Edits to a nanobody against a Pseudomonas phospholipase D-like protein

A glutamate stands on a helix of the target, one turn from an arginine, and three consecutive residues of the starting nanobody gather around it. The target is a phospholipase D-like domain-containing protein from Pseudomonas, possibly one domain of it. All structures and outcomes here are computed predictions, untested by experiment.

Target sequence: MTSSFITPNWYRKALTRLVTEEDSLDVAVAFWGDGAQKLIHPVETKPIRIICNLKTGGTNPRVIESFLTLSREVGLQVQIRQCDVLHAKVVLGKTQAVIGSANISANGLGIEDEDSAHWLEAGVHIRERSELDKMQAWFDSLWSSAHVRAIENSDIQAAQIAWERNRQPPTPATASIPEFFSFTDFTVPSLRRAKAYALLYRSARLSDRHQAMGLRKLA

Starting nanobody: QVQLVESGGGSVQAGGSLRLSCAASGTLSNVSILGWFRQAPGKEREGVAALLKDIGAAYYADSVKGRFTVSLDNAKNTVYLQMNSLKPEDTALYYCAAIEYLSSRSSSNEPRRYWGQGTQVTVSA

Here is the predicted structure of the unmutated complex.
Amino acid sequence: MTSSFITPNWYRKALTRLVTEEDSLDVAVAFWGDGAQKLIHPVETKPIRIICNLKTGGTNPRVIESFLTLSREVGLQVQIRQCDVLHAKVVLGKTQAVIGSANISANGLGIEDEDSAHWLEAGVHIRERSELDKMQAWFDSLWSSAHVRAIENSDIQAAQIAWERNRQPPTPATASIPEFFSFTDFTVPSLRRAKAYALLYRSARLSDRHQAMGLRKLA
Amino acid sequence: QVQLVESGGGSVQAGGSLRLSCAASGTLSNVSILGWFRQAPGKEREGVAALLKDIGAAYYADSVKGRFTVSLDNAKNTVYLQMNSLKPEDTALYYCAAIEYLSSRSSSNEPRRYWGQGTQVTVSA
């Protein structure tokens, strides 16, 4: 089996196929947005392990809570841990994996509403046993590492504050006239400006707004 | 602040169908899951079906998958459990539940849970 490059049009399909075909999932994906549960769909017979990042405001804590509640109250086999420094986007099964640019959300995977930018995602679909073994060893080591820990109630509450802050519009009355910041410099349609702008505005969601904190001079 | 009232229970022969209703009053804006649980005599309460309220995704226990369907009518604030191909093993007291997000700014260590009083389902051989 060989690896294959995934273009934007095939990324969601590759993930959906992986999730459907595999009997277990190991998911190390930093940011989880609205509708993620539709793609990563836990069932009683399929164990799922998730490592996410609740720290930086890129993950909707209600998505994570829904998985935790399904596990606790309905008995689904899903375990979720927090890693403050995770930025990986890896979905791993026993016989195939996807690694690429996309976080898990309906918006990032082509089920987007009007408020979301269409990110041009790319990745690799991996079926080669030697690479899968390396990825599995990596995930297992990460899962057990000091960087990855149980989610505490305070993590959820802090993530909600960070998530909500990034959804609030900028306060216009506190905006000074920035000498080097013009929205015309950051508007779509140029690809270079679209890259910077999409980090700030086209995703319209916090993971992109956290990346856009390198651009917070615009706020 | 959520009150839940179940109805639609009863007796039915194996292979039959029943539809349970759960009318919710109060605000559901902070509710994560609307679900159905059941408790047979001498057994622990178990989850049967759950609906993620905000996205409409449904989840089922393996013992009922393919036979039961959970749904929500937003206009009536009513959650339903359609139970088809009923078996004697489905005999239980069925409870509707609503489970809030912890992130709704509660300082509690656990999500708030609301339970109905239950409706009996009896399936005869």

Numbering runs sequentially along each chain and follows no antibody scheme. The glutamate is the target's Glu65, on a helix that also carries Arg62, Ser66, Thr69, Leu70 and Glu73. All three binding loops of the nanobody, CDR1 to CDR3, meet this helix. CDR2 also reaches the target's Gln37 and Lys38, and CDR3 its Asn153 and Gln160. Each variant carries one nanobody edit and is compared with the best design so far.

The first variant changes serine 32 to lysine in CDR1, where the serine only grazes the target's Ser66. Predicted affinity decreases sharply. No reliable binding pose emerges, so the cause is uncertain, but a positive charge may be hard to accommodate against the helix near the target's Arg62.

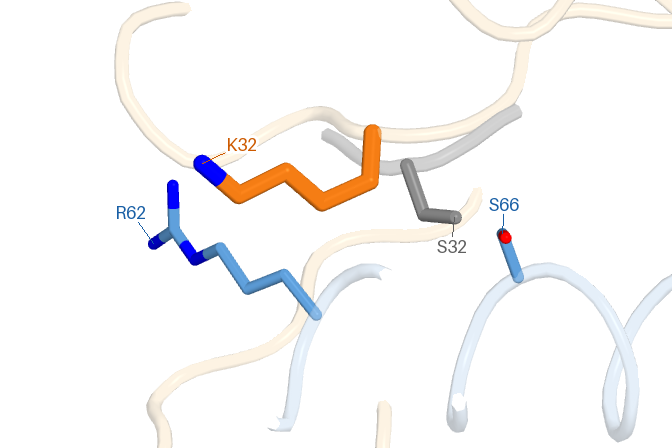
Serine 32 to lysine, laid onto the earlier pose by the target's Arg62 and Ser66, with the old side chain gray, the new one orange and target residues blue. The close-ups each come from a single predicted structure, whose polar contacts are dashed; some don't hold up in repeat predictions, and the text doesn't count them.

The next edit is isoleucine 33 to leucine, at a CDR1 residue that rests against the target's Thr69 and Leu70. It is predicted to be advantageous and is carried forward. Leucine retains only the Thr69 contact. Elsewhere, the nanobody's Ser29 and Asp54 gain hydrogen bonds to the target's Arg62 and Gln37, and its Leu102 reaches Ile156, while its Phe37 and Tyr59 lose some packing. Moving the side chain's branch away from the backbone may let the loops settle differently while keeping the position hydrophobic.

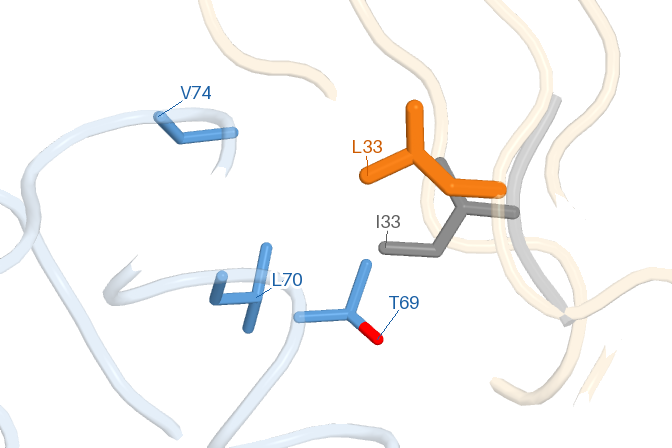
Isoleucine 33 to leucine, with the target's Thr69, Leu70 and Val74.

Also in CDR1, a variant changes serine 29 to histidine. The serine's backbone forms a hydrogen bond with the target's Arg62. Predicted affinity is essentially unchanged, and serine stays. Histidine makes the same bond, which probably depends little on the side chain.

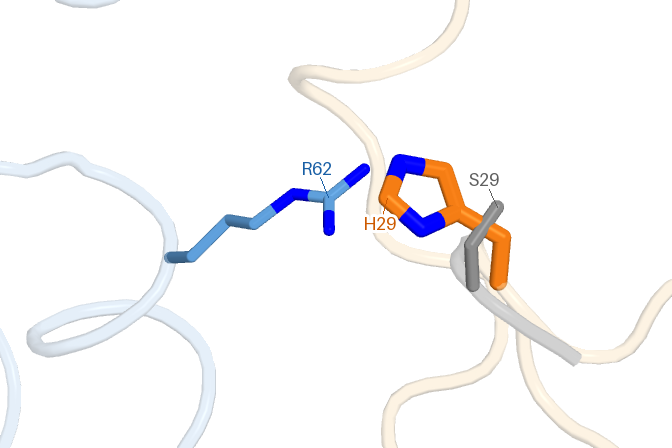
Serine 29 to histidine, with the target's Arg62.

In CDR3, the edit tyrosine 101 to glutamine replaces a ring that lies against the target's Arg62 and Glu65. This is predicted to weaken binding and is set aside. Glutamine touches and hydrogen bonds to Arg62 but loses Glu65. The nanobody's Asp54 trades its bond to Gln37 for a salt bridge with Arg62, while its Ser29 and Asn30 lose their bonds to that arginine. The new polar contacts apparently cannot replace a broad ring spanning two long side chains.

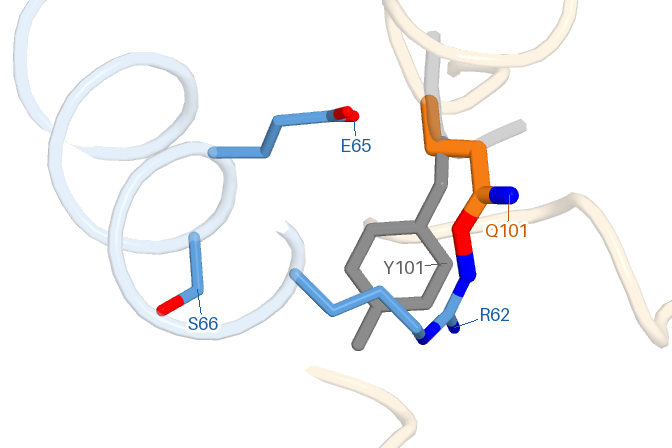
Tyrosine 101 to glutamine, with the target's Arg62, Glu65 and Ser66.

Two residues along comes serine 103 to threonine. The serine hydrogen bonds to the target's Glu65 through both backbone and side chain, and touches Pro61 and Gln160. The edit is predicted to be tolerated, without a gain, and is not kept. Threonine gives up these contacts and only brushes the target's Gln157, which suggests that the serine's bonds contribute less than their appearance implies.

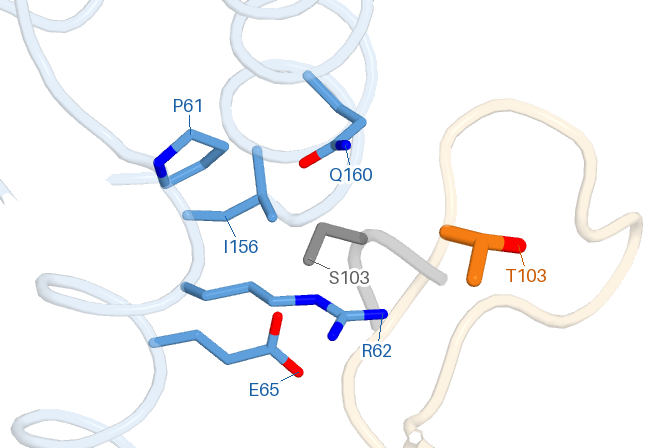
Serine 103 to threonine, with the target's Pro61, Arg62, Glu65, Ile156 and Gln160.

Another variant changes tyrosine 101 to aspartate, again removing the ring from the target's Arg62 and Glu65. The result is a large predicted loss, so tyrosine remains. Aspartate forms a salt bridge with Arg62 but also sits near the negative Glu65, and the nanobody's Ser29 and Asn30 again lose their bonds to the arginine. Lost packing together with repulsion could explain why it fares worse than glutamine. A charge that complements one neighbour can conflict with the next.

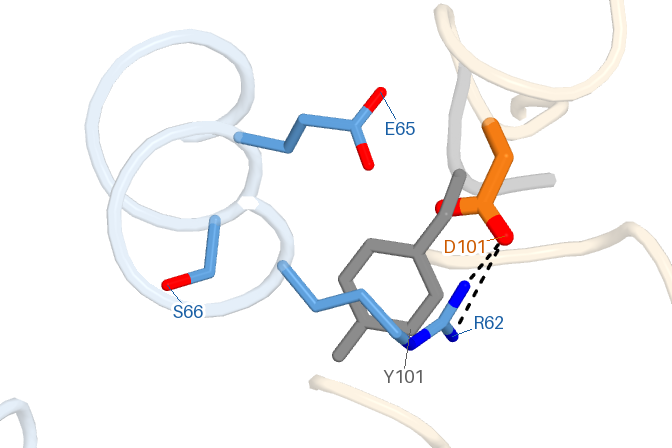
Tyrosine 101 to aspartate, with the target's Arg62, Glu65 and Ser66.

Later in CDR3, proline 111 to tyrosine alters a residue in only faint contact with the target's Arg72. The edit is predicted to be severely damaging and is dropped. The variant has no dependable pose from which to read contacts. Proline restricts the backbone and may hold this long loop in shape, or the tyrosine may simply be too bulky.

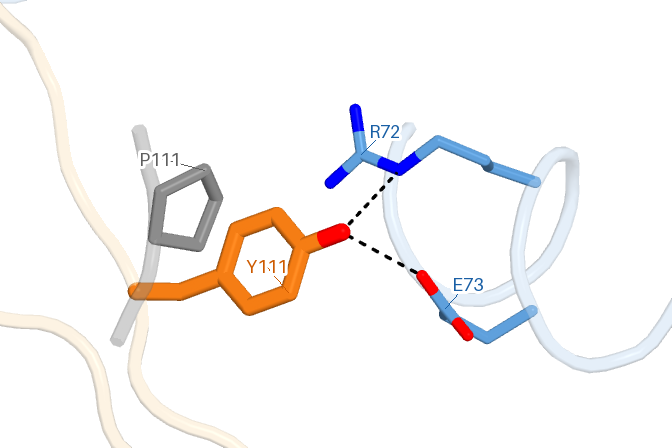
Proline 111 to tyrosine, laid onto the earlier pose by the target's Arg72 and Glu73.

Back in CDR1, a variant changes serine 32 to methionine. In the best design so far, this serine just reaches the target's Thr69. Predicted affinity increases, and methionine joins Leu33 in the design carried forward. It lies along the target's Glu65, Ser66 and Thr69, although the nanobody's Ser29 loses its bond and its Leu33 and Leu52 lose some packing. A flexible, nonpolar chain probably covers helix surface that serine cannot reach. Lysine is similar in length, so its predicted loss points toward charge more than size.

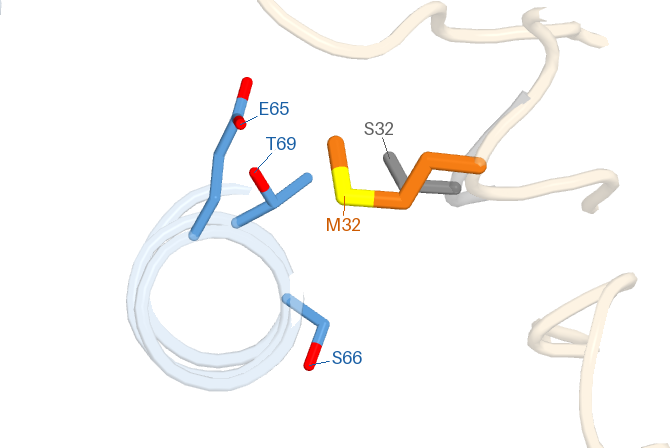
Serine 32 to methionine, with the target's Glu65, Ser66 and Thr69.

The edit methionine 32 to alanine shortens the side chain that now spans the target's Glu65, Ser66 and Thr69. A predicted loss follows, and methionine is retained. Alanine makes no lasting contact, and restored packing by the nanobody's Leu33 and Leu52 does not appear to compensate. The position evidently needs reach as well as nonpolar character.

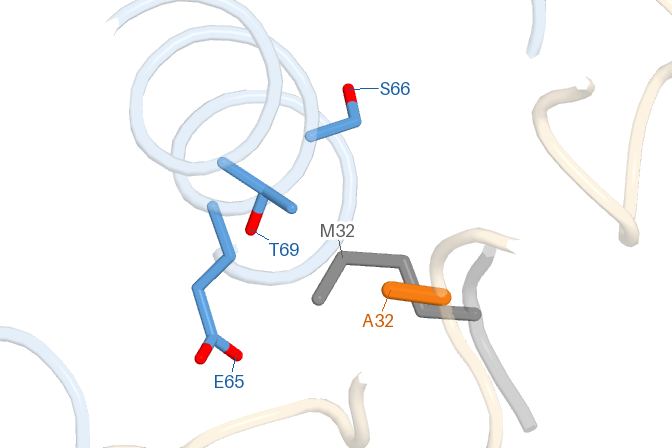
Methionine 32 to alanine, with the target's Glu65, Ser66 and Thr69.

Next is serine 29 to aspartate, at a CDR1 position that by now has no consistent contact with the target. Predicted binding holds level, and the edit is not adopted. Aspartate finds no steady partner either. Together with the histidine variant, this suggests a side chain that matters little to the interface.

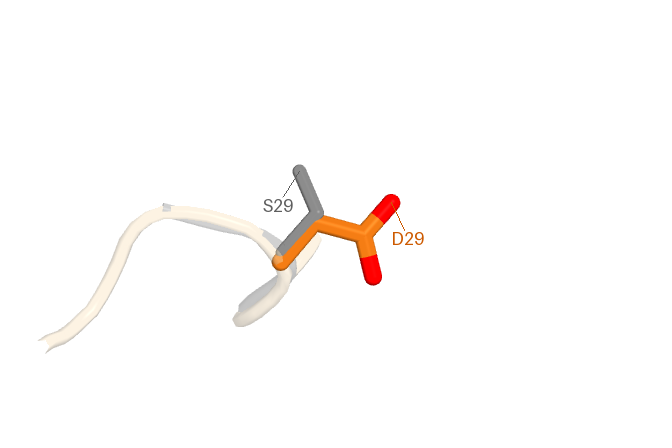
Serine 29 to aspartate, with no target residue near enough to be drawn.

In CDR3, serine 104 to glutamate replaces a residue that touches the target's Gln160. The edit is predicted to be neutral, and serine stays. Glutamate makes no persistent contact, so the touch on Gln160 seems dispensable, and the added charge may simply face solvent.

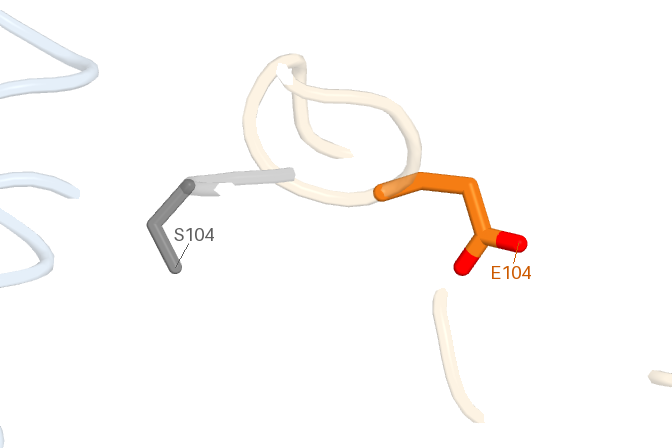
Serine 104 to glutamate, with the old nanobody laid onto the new pose and no target residue near enough to be drawn.

The edit glutamate 100 to tryptophan falls on a CDR3 residue that scarcely meets the target's Glu65. It is predicted to be damaging and is left behind. Tryptophan makes just as little contact. The nanobody's Arg112 gains a salt bridge with Glu65 but also approaches the target's positive Arg72, and its Asn109 loses a backbone hydrogen bond to Asn153. These shifts suggest that the bulky ring rearranges the loop without adding useful packing.

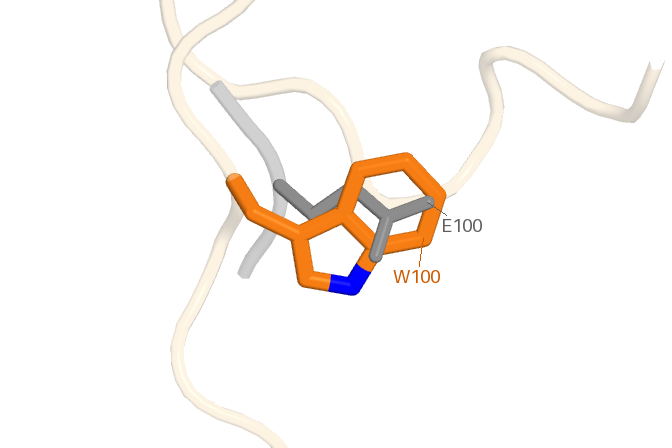
Glutamate 100 to tryptophan, with no target residue near enough to be drawn.

Nearby, a variant changes leucine 102 to lysine. The leucine binds the target's Glu65 through a backbone hydrogen bond and lies against Asn153 and Gln157. Predicted affinity decreases, so leucine is kept. Lysine preserves the backbone bond, touches Glu65 and Asn153 and hydrogen bonds to the latter, but loses Gln157 and forms no salt bridge. Partly burying a charge may cost more than the new hydrogen bond repays.

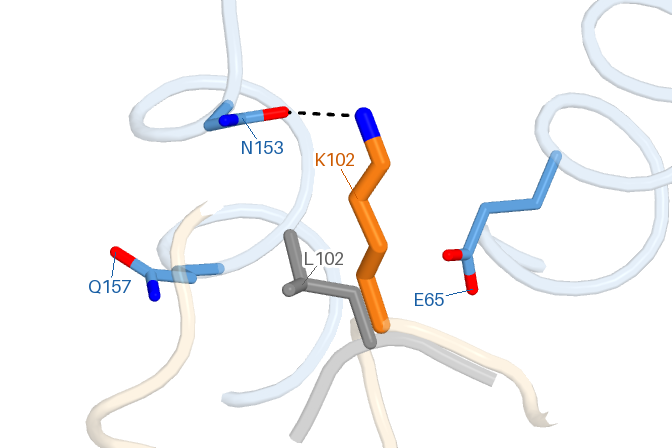
Leucine 102 to lysine, with the target's Glu65, Asn153 and Gln157.

In CDR2, isoleucine 55 to threonine alters a residue resting on the target's Gln37 and Lys38. The edit is predicted to be tolerated but brings no advantage, and isoleucine remains. Threonine holds only Gln37, while the nanobody's Leu52 regains contact with the target's Leu70. The two changes may offset each other, or the Lys38 contact may be worth little.

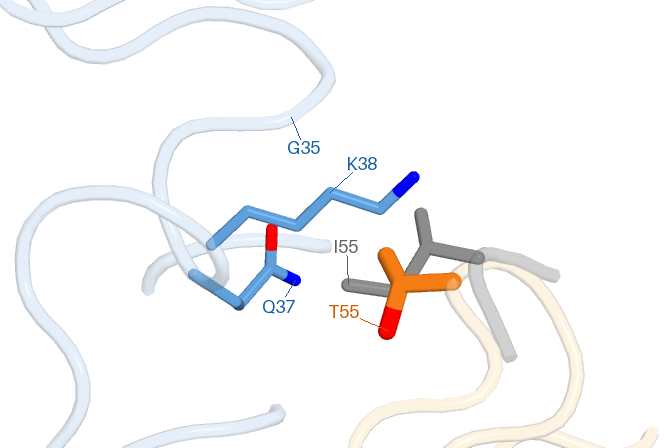
Isoleucine 55 to threonine, with the target's Gly35, Gln37 and Lys38.

In CDR1, leucine 33 to glutamine replaces a side chain that now only skims the target's Thr69 and Leu70. The edit is predicted to weaken binding greatly and is discarded. No credible pose is obtained, and the leucine's faint contacts do not explain so large an effect. Since isoleucine and leucine both support a modelled complex, the position may need a hydrophobic group to organize the loop against the helix.

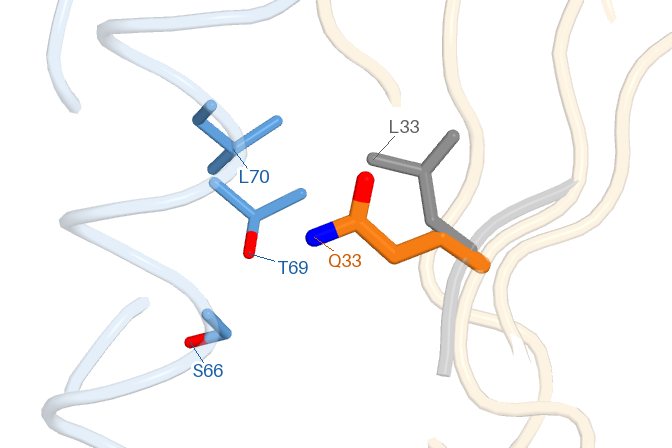
Leucine 33 to glutamine, laid onto the earlier pose by the target's Ser66, Thr69 and Leu70.

The best design overall carries two edits, isoleucine 33 to leucine and serine 32 to methionine. It shows a large predicted gain over the start, and its modelled interface is moderately confident.

Final nanobody: QVQLVESGGGSVQAGGSLRLSCAASGTLSNVMLLGWFRQAPGKEREGVAALLKDIGAAYYADSVKGRFTVSLDNAKNTVYLQMNSLKPEDTALYYCAAIEYLSSRSSSNEPRRYWGQGTQVTVSA

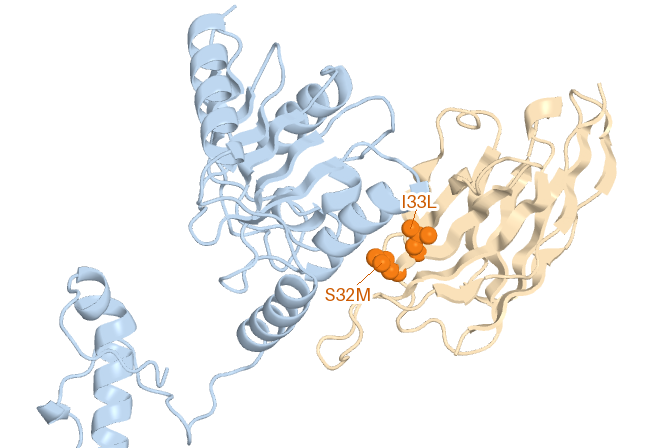
The final complex, with the target pale blue, the nanobody pale orange and the side chains that differ from the start as orange spheres.

Against this target, the predictions favor covering the helix from Arg62 to Glu73 with uncharged side chains that pack well. On the nanobody, they favor a long nonpolar residue at 32, leucine at 33, the tyrosine ring at 101 across the target's Arg62 and Glu65, and leucine at 102 against its Asn153 and Gln157. Glu100 and Pro111 are best left alone, probably for the sake of loop shape, whereas positions 29, 55, 103 and 104 accept the substitutions tried. The nanobody's Asn30 hydrogen bond, its Arg113 salt bridge with the target's Glu73, and packing by its Phe37, Leu52, Tyr59 and Ile99 complete the main modelled contacts, though no edit tests them. The predictions disfavor lysine at 32 or 102, a short side chain at 32, glutamine at 33, smaller polar residues at 101 and large aromatics at 100 or 111, even where such an edit offers a new hydrogen bond or salt bridge.